An antibody Fv against a DUF1450 domain-containing protein from Bacillaceae

This site on the Bacillaceae DUF1450 domain-containing protein asks a binder to do two kinds of chemistry at once. It mixes leucine, isoleucine, phenylalanine and cysteine side chains with acidic residues and loop backbone, so an antibody has to cover greasy surface without leaving polar groups stranded. None of these antibodies has been made or assayed, and all structures and binding effects are predictions.

Target: METRKGAIKPSFSFCLTNLDMYSGVVEQKLRYKGFKTIEFHCLGLCADCMNGSVAIKDENEIVNPEEWLCSE

Starting Fv: VH: EVQLVESGGGLVQPGGSLRLSCAASGFTLSSYAMHWVRQAPGKGLEWVAATTRGGSITTYADSVKGRFTISADTSKNTAYLQMNSLRAEDTAVYYCARLQSSGFGAFDYWGQGTLVTVSS VL: DIQMTQSPSSLSASVGDRVTITCRASQSVAILLAWYQQKPGKAPKLLIYSSDKLESGVPSRFSGSRSGTDFTLTISSLQPEDFATYYCQQLFNGITFGQGTKVEIK

Predicted structure:
């Protein structure tokens, strides 16, 4: 059993369109590593969802999740 | 200068039809998601319909689904709202609005609005 | 559907007052919340997007903040031209507006 030493893993929220077009693989990698992912329905209305891999980290910060994961 | 100009509003009987236009200038319409938002007299804002950039996906409020159709003509840089089977509760000022192209934005430009009155 | 509940429905304040308007989402909308100002007979004007980002050309007396599903628009020093109705809007799942808050200046 792995120890959770008070660390709170960040969550990542993904627009469904962005998952379909760009972020599907990185979401799977995040889930495999035990990060929570949340999917939402912007219906392609958010500009960032159409411009490449993007997520909202901790419901607060817009990040590129591929770049974030590589820097960990 | 970015500008949106709505037209096509007027008085129509229940069950009638109207087509609203939203002429865009200062930007390429197909590079943005475009929306219609309405406001009944003395009431708040109600989202009506949207089309994604390029026009491939359209979405509608439940109150208008099946009766209203959003579309665009990129050669005229103009968006449209076809309104059929109009009801008294559709009486409102109709605004078109542009969704910002960056930063999980919001509606940065709105037209002046066009009044639709549905009355016998 | 995500419900957006604004409070108060209306308020009266004097020039120079600090004014706060709140908007509560019925479920998480992350940071995807905007604030608009609407003056009588005019289209809405964007003030704040992404919860706390000031739109270009909007005076710095306007600010936005978030605590969970509670969002606040603050006017640090109310001016005569701030008489208007203010709306919040979520863009997380579909699009819904709050019912509006009318700000009246004495």

Antibody residues carry H: for the heavy chain or L: for the light chain, and residues without a prefix belong to the target. Numbering is sequential along each chain. Each mutant is built on and compared with the reference, the best design up to that point. Initially, the heavy chain surrounds the target loop from L43 to C46 and lays H:F104 on a neighbouring hydrophobic patch, while the light chain meets F40, H41 and the stretch from I56 to I62.

The first mutant carries H:L99->W in CDR-H3, where leucine rests against L45 and C46. The modelled interface is essentially unchanged, and the reference stays. Tryptophan keeps L45 but loses C46, so its extra bulk seems to buy nothing.

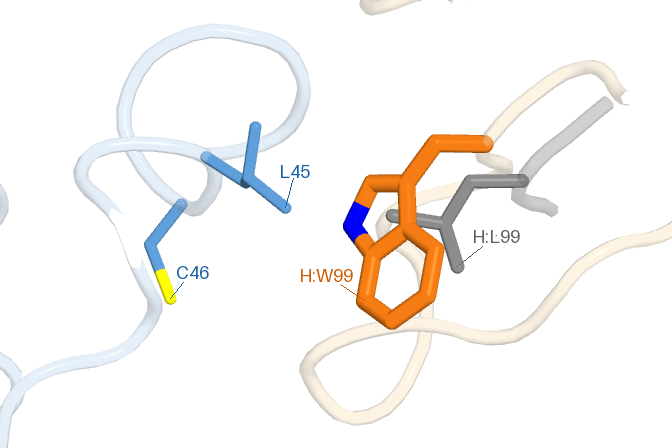
H:L99->W near L45 and C46, with the old side chain in gray, the new one in orange and target residues in blue. Here and below, any dashes link polar atoms that lie close in one sampled model; a bond that most other predictions lack is treated as absent in the text.

In CDR-L3, L:N93->H replaces an asparagine that lies against H41. The modelled interface deteriorates and the change is dropped. The prediction yields no reliable binding pose, so there are no new contacts to interpret, though the ring may fit less easily than the small amide.

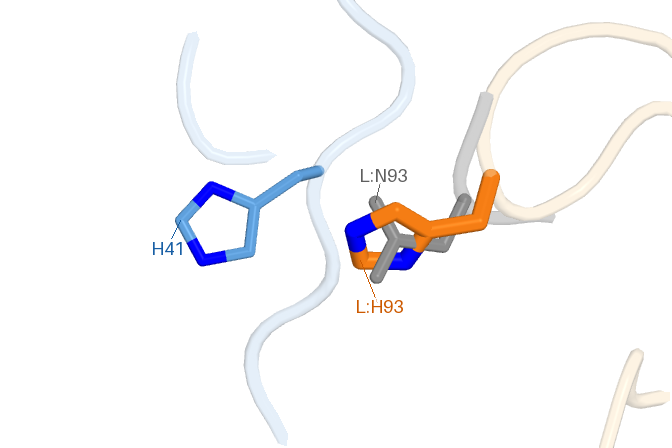
L:N93->H beside target H41.

H:T52->F alters a CDR-H2 threonine that touches G44. The modelled interface improves, making this mutant the reference. Phenylalanine reaches L43 as well as G44, and H:A33 and H:L99 also meet G44. H:H35 trades its L45 contact for a hydrogen bond to the L43 backbone, while H:F104 loses C49. Glycine leaves the loop backbone exposed, and a broad ring probably covers it better than threonine can.

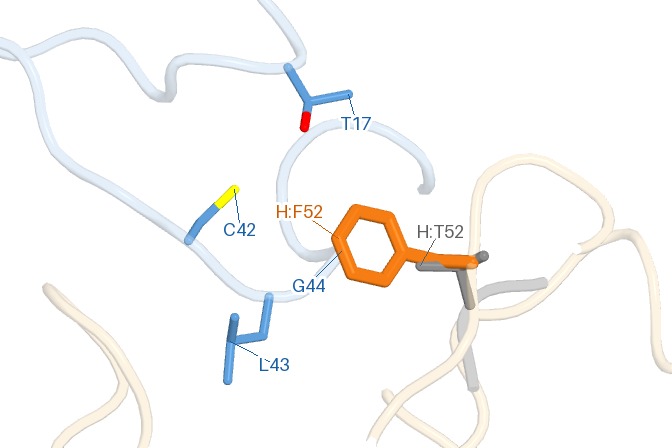
H:T52->F with target T17, C42, L43 and G44.

L:I31->F changes a CDR-L1 residue that sits against N60 and I62. The modelled interface holds level, and isoleucine stays. The ring adds I56, but the pose shifts: the heavy chain gains contacts with L45 and loses some with L43 and G44, including the H:H35 hydrogen bond. These gains and losses may cancel.

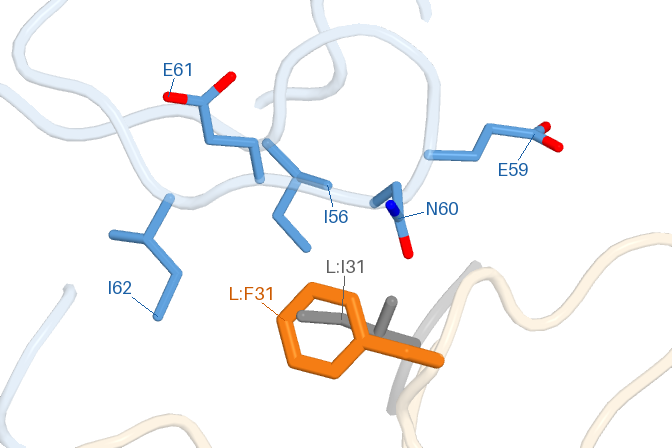
L:I31->F with target I56, E59, N60, E61 and I62.

H:R53->N replaces a CDR-H2 arginine that, in the current pose, leans on T17 and M21 and forms a salt bridge with D20. The result is a deterioration of the modelled interface, so arginine is retained. Asparagine finds no lasting partner, and the pose moves, bringing H:F52 from L43 to M50. The short, neutral side chain presumably lacks both the reach and the charge to hold this edge.

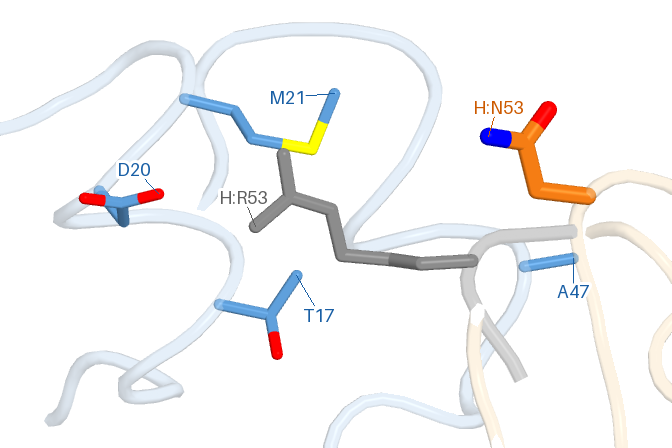
H:R53->N with target T17, D20, M21 and A47.

L:F92->Y adds a hydroxyl to the CDR-L3 ring that contacts F40. It makes no appreciable difference to the modelled interface and is not kept. Tyrosine still meets F40, while elsewhere the salt bridge from framework residue L:R66 to E59 disappears. The ring that both residues share is probably what counts.

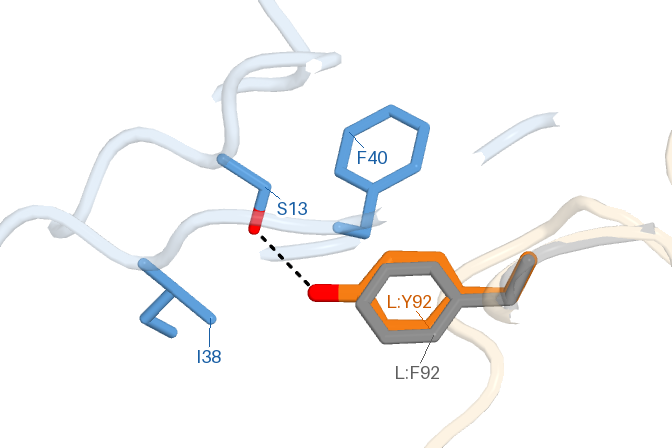
L:F92->Y with target S13, I38 and F40.

L:I31->M returns to the isoleucine against N60 and I62. Here the modelled interface improves, and the mutant becomes the reference. Methionine keeps those contacts and adds I56, and its backbone hydrogen-bonds to the backbone of E59. The heavy chain moves toward L45 as it does with phenylalanine at this position. Since phenylalanine also reaches I56, the likelier advantage is that a flexible, unbranched side chain lets the two backbones pair.

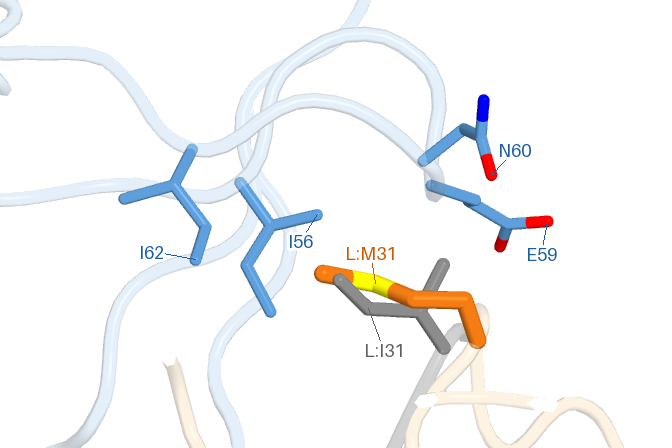
L:I31->M with target I56, E59, N60 and I62.

Next door, L:A30->Y replaces an alanine that touches E59. The modelled interface deteriorates sharply, and alanine remains. No trustworthy pose emerges. A plausible reading is that CDR-L1 runs too close to the target here to admit a large ring.

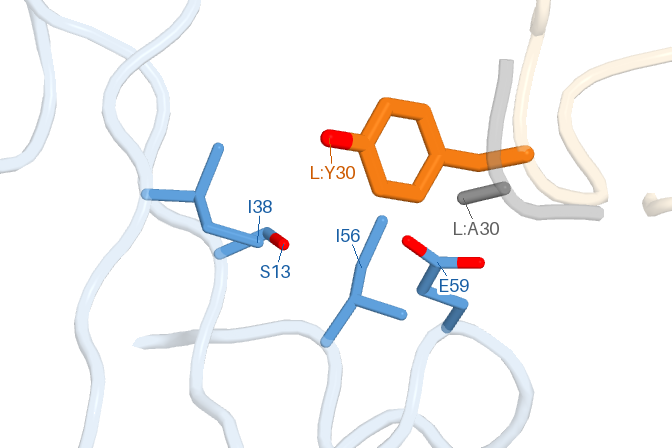
L:A30->Y with target S13, I38, I56 and E59.

H:S101->V changes a CDR-H3 serine that only grazes A47 and D48. The modelled interface is about as good as before, so the reference stands. Valine settles against A47 and L:N93 picks up H41, but these additions are apparently too minor to matter.

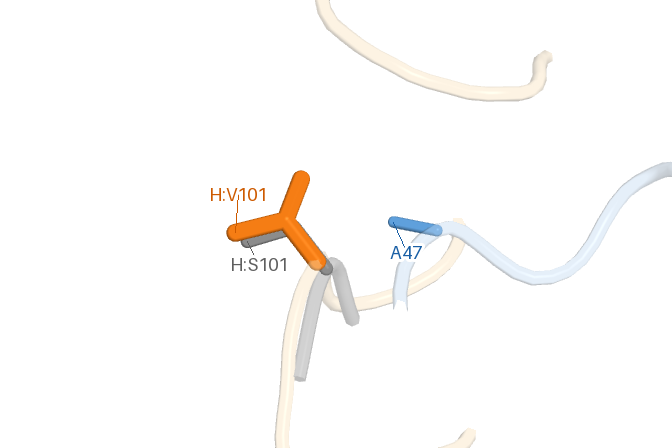
H:S101->V beside target A47.

H:L99->H revisits the CDR-H3 leucine, which by now only brushes L45 and C46. An improvement in the modelled interface makes this the new reference. Histidine itself just skims L45. H:F104 gains I56, while H:W47 and L:I95 lose L43 and H:I57 loses M50. These contacts do not explain the gain.

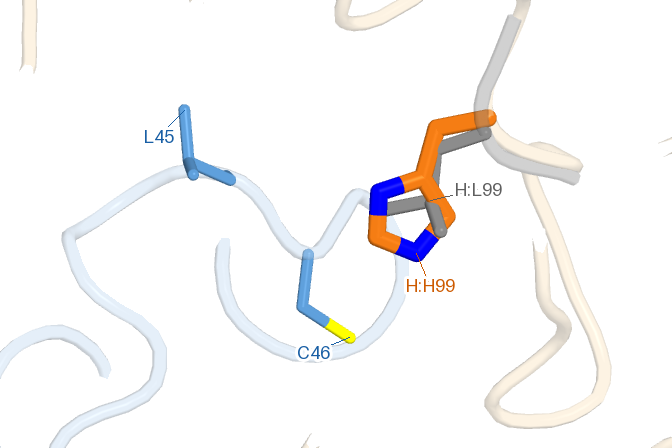
H:L99->H with target L45 and C46.

One mutant combines H:H35->W in CDR-H1, where histidine contacts L45, with H:T59->E in CDR-H2, where threonine contacts L43. Together they improve the modelled interface, and both are carried forward. Tryptophan stays on L45, glutamate spans L43 and L45, and L:L32 loses F40. The larger ring and the glutamate's methylene groups may enclose the leucines more fully, but neither change is tried alone, so neither can take the credit.

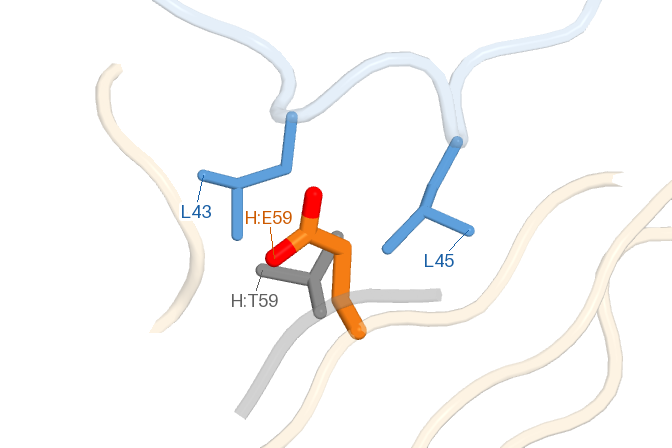
H:T59->E, one of the paired changes, with target L43 and L45.

H:S101->K puts a positive charge in place of the serine at the fringe of A47 and D48. The modelled interface neither gains nor loses, and serine stays. Lysine remains just as marginal and forms no salt bridge with D48. Together with the valine result, this suggests a tolerant position on the rim.

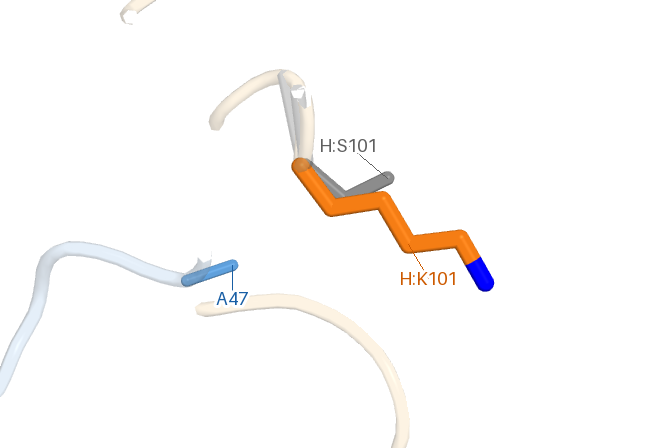
H:S101->K beside target A47.

H:G103->I adds a side chain to the CDR-H3 glycine whose backbone hydrogen-bonds to D48. A large deterioration of the modelled interface follows, and the change is discarded. Isoleucine keeps the bond and touches C46, D48 and I62, but H:F104 loses C46 and D48, including its own backbone hydrogen bond. The branched side chain appears to displace its neighbour.

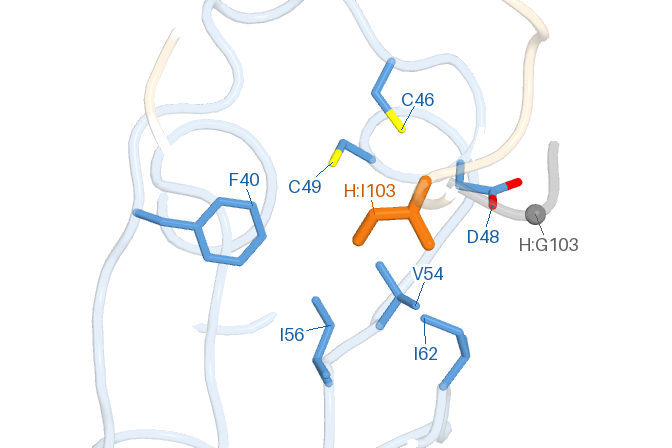
H:G103->I, with the old binder laid onto the new pose, among target F40, C46, D48, C49, V54, I56 and I62.

L:N93->L replaces the CDR-L3 asparagine, which now hydrogen-bonds to the backbone of H41. The modelled interface deteriorates markedly, leaving the reference in place. Leucine lies against H41 but cannot make that bond, and a new backbone bond from L:F92 to H41 and a regained contact between L:L32 and F40 do not compensate. Since histidine also fares poorly, the position probably needs the amide's particular size and hydrogen-bonding geometry.

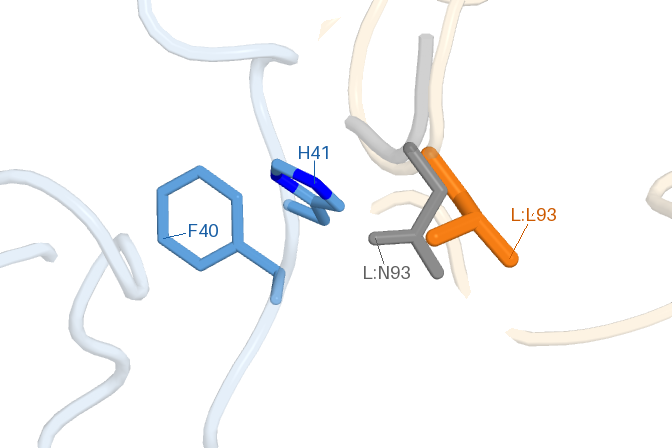
L:N93->L with target F40 and H41.

H:G103->Y tries an aromatic residue at the glycine bonded to D48. Again the modelled interface deteriorates severely, and glycine is kept. Tyrosine preserves the backbone bond and contacts D48 and I62, while H:F104 keeps its partners and adds F40. The contacts do not account for this loss, so displacement of H:F104 cannot be the general explanation. The loop may need a backbone shape that glycine adopts most easily.

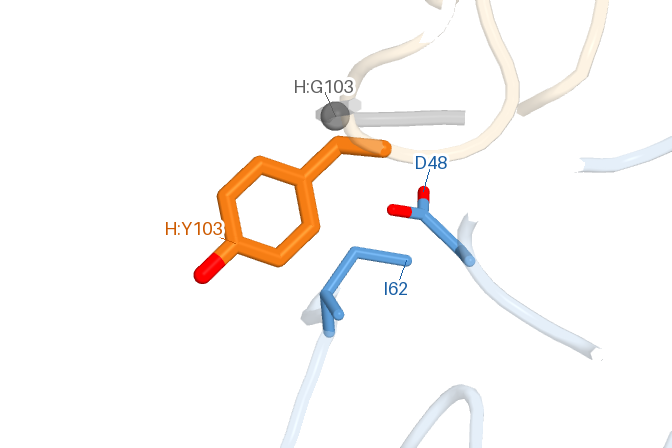
H:G103->Y with target D48 and I62.

The best design overall carries H:H35->W, H:T52->F, H:T59->E, H:L99->H and L:I31->M. Its modelled interface is confidently predicted and greatly improved over the start.

Final Fv: VH: EVQLVESGGGLVQPGGSLRLSCAASGFTLSSYAMWWVRQAPGKGLEWVAATFRGGSITEYADSVKGRFTISADTSKNTAYLQMNSLRAEDTAVYYCARHQSSGFGAFDYWGQGTLVTVSS VL: DIQMTQSPSSLSASVGDRVTITCRASQSVAMLLAWYQQKPGKAPKLLIYSSDKLESGVPSRFSGSRSGTDFTLTISSLQPEDFATYYCQQLFNGITFGQGTKVEIK

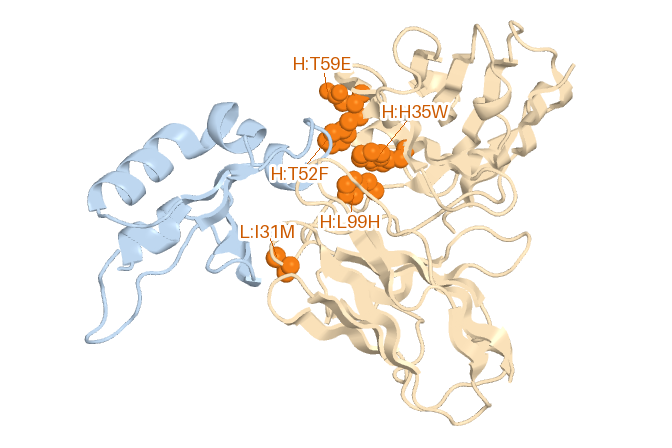
The final complex, with the target in pale blue, the antibody in pale orange and side chains that differ from the start as orange spheres.

The predictions favor a binder that encloses the target's loop leucines. In the final model, L45 is surrounded by H:A33, H:W35, H:A50, H:F52 and H:E59, the last of which also covers L43. The aromatic H:F52 extends to A47 and M50. Beside it, the long H:R53 is preferred to asparagine, although it ends up against M50 and no longer pairs with D20. H:F104, never varied, covers C46, D48, C49, V54, I56 and I62, and its backbone joins that of H:G103 in binding D48. Histidine is favored at H:99 for reasons that remain unclear.

On the light chain, the predictions favor a small residue at L:30, flexible methionine at L:31 over I56, N60 and I62, and asparagine at L:93 for the H41 backbone. Either phenylalanine or tyrosine at L:92 suits F40, while L:S28 and L:R66 supply polar partners for E59. The changes to avoid are bulky side chains at H:103 or L:30 and replacement of L:N93 with histidine or leucine. Neither added hydrophobicity nor positive charge at H:101 brings a predicted benefit.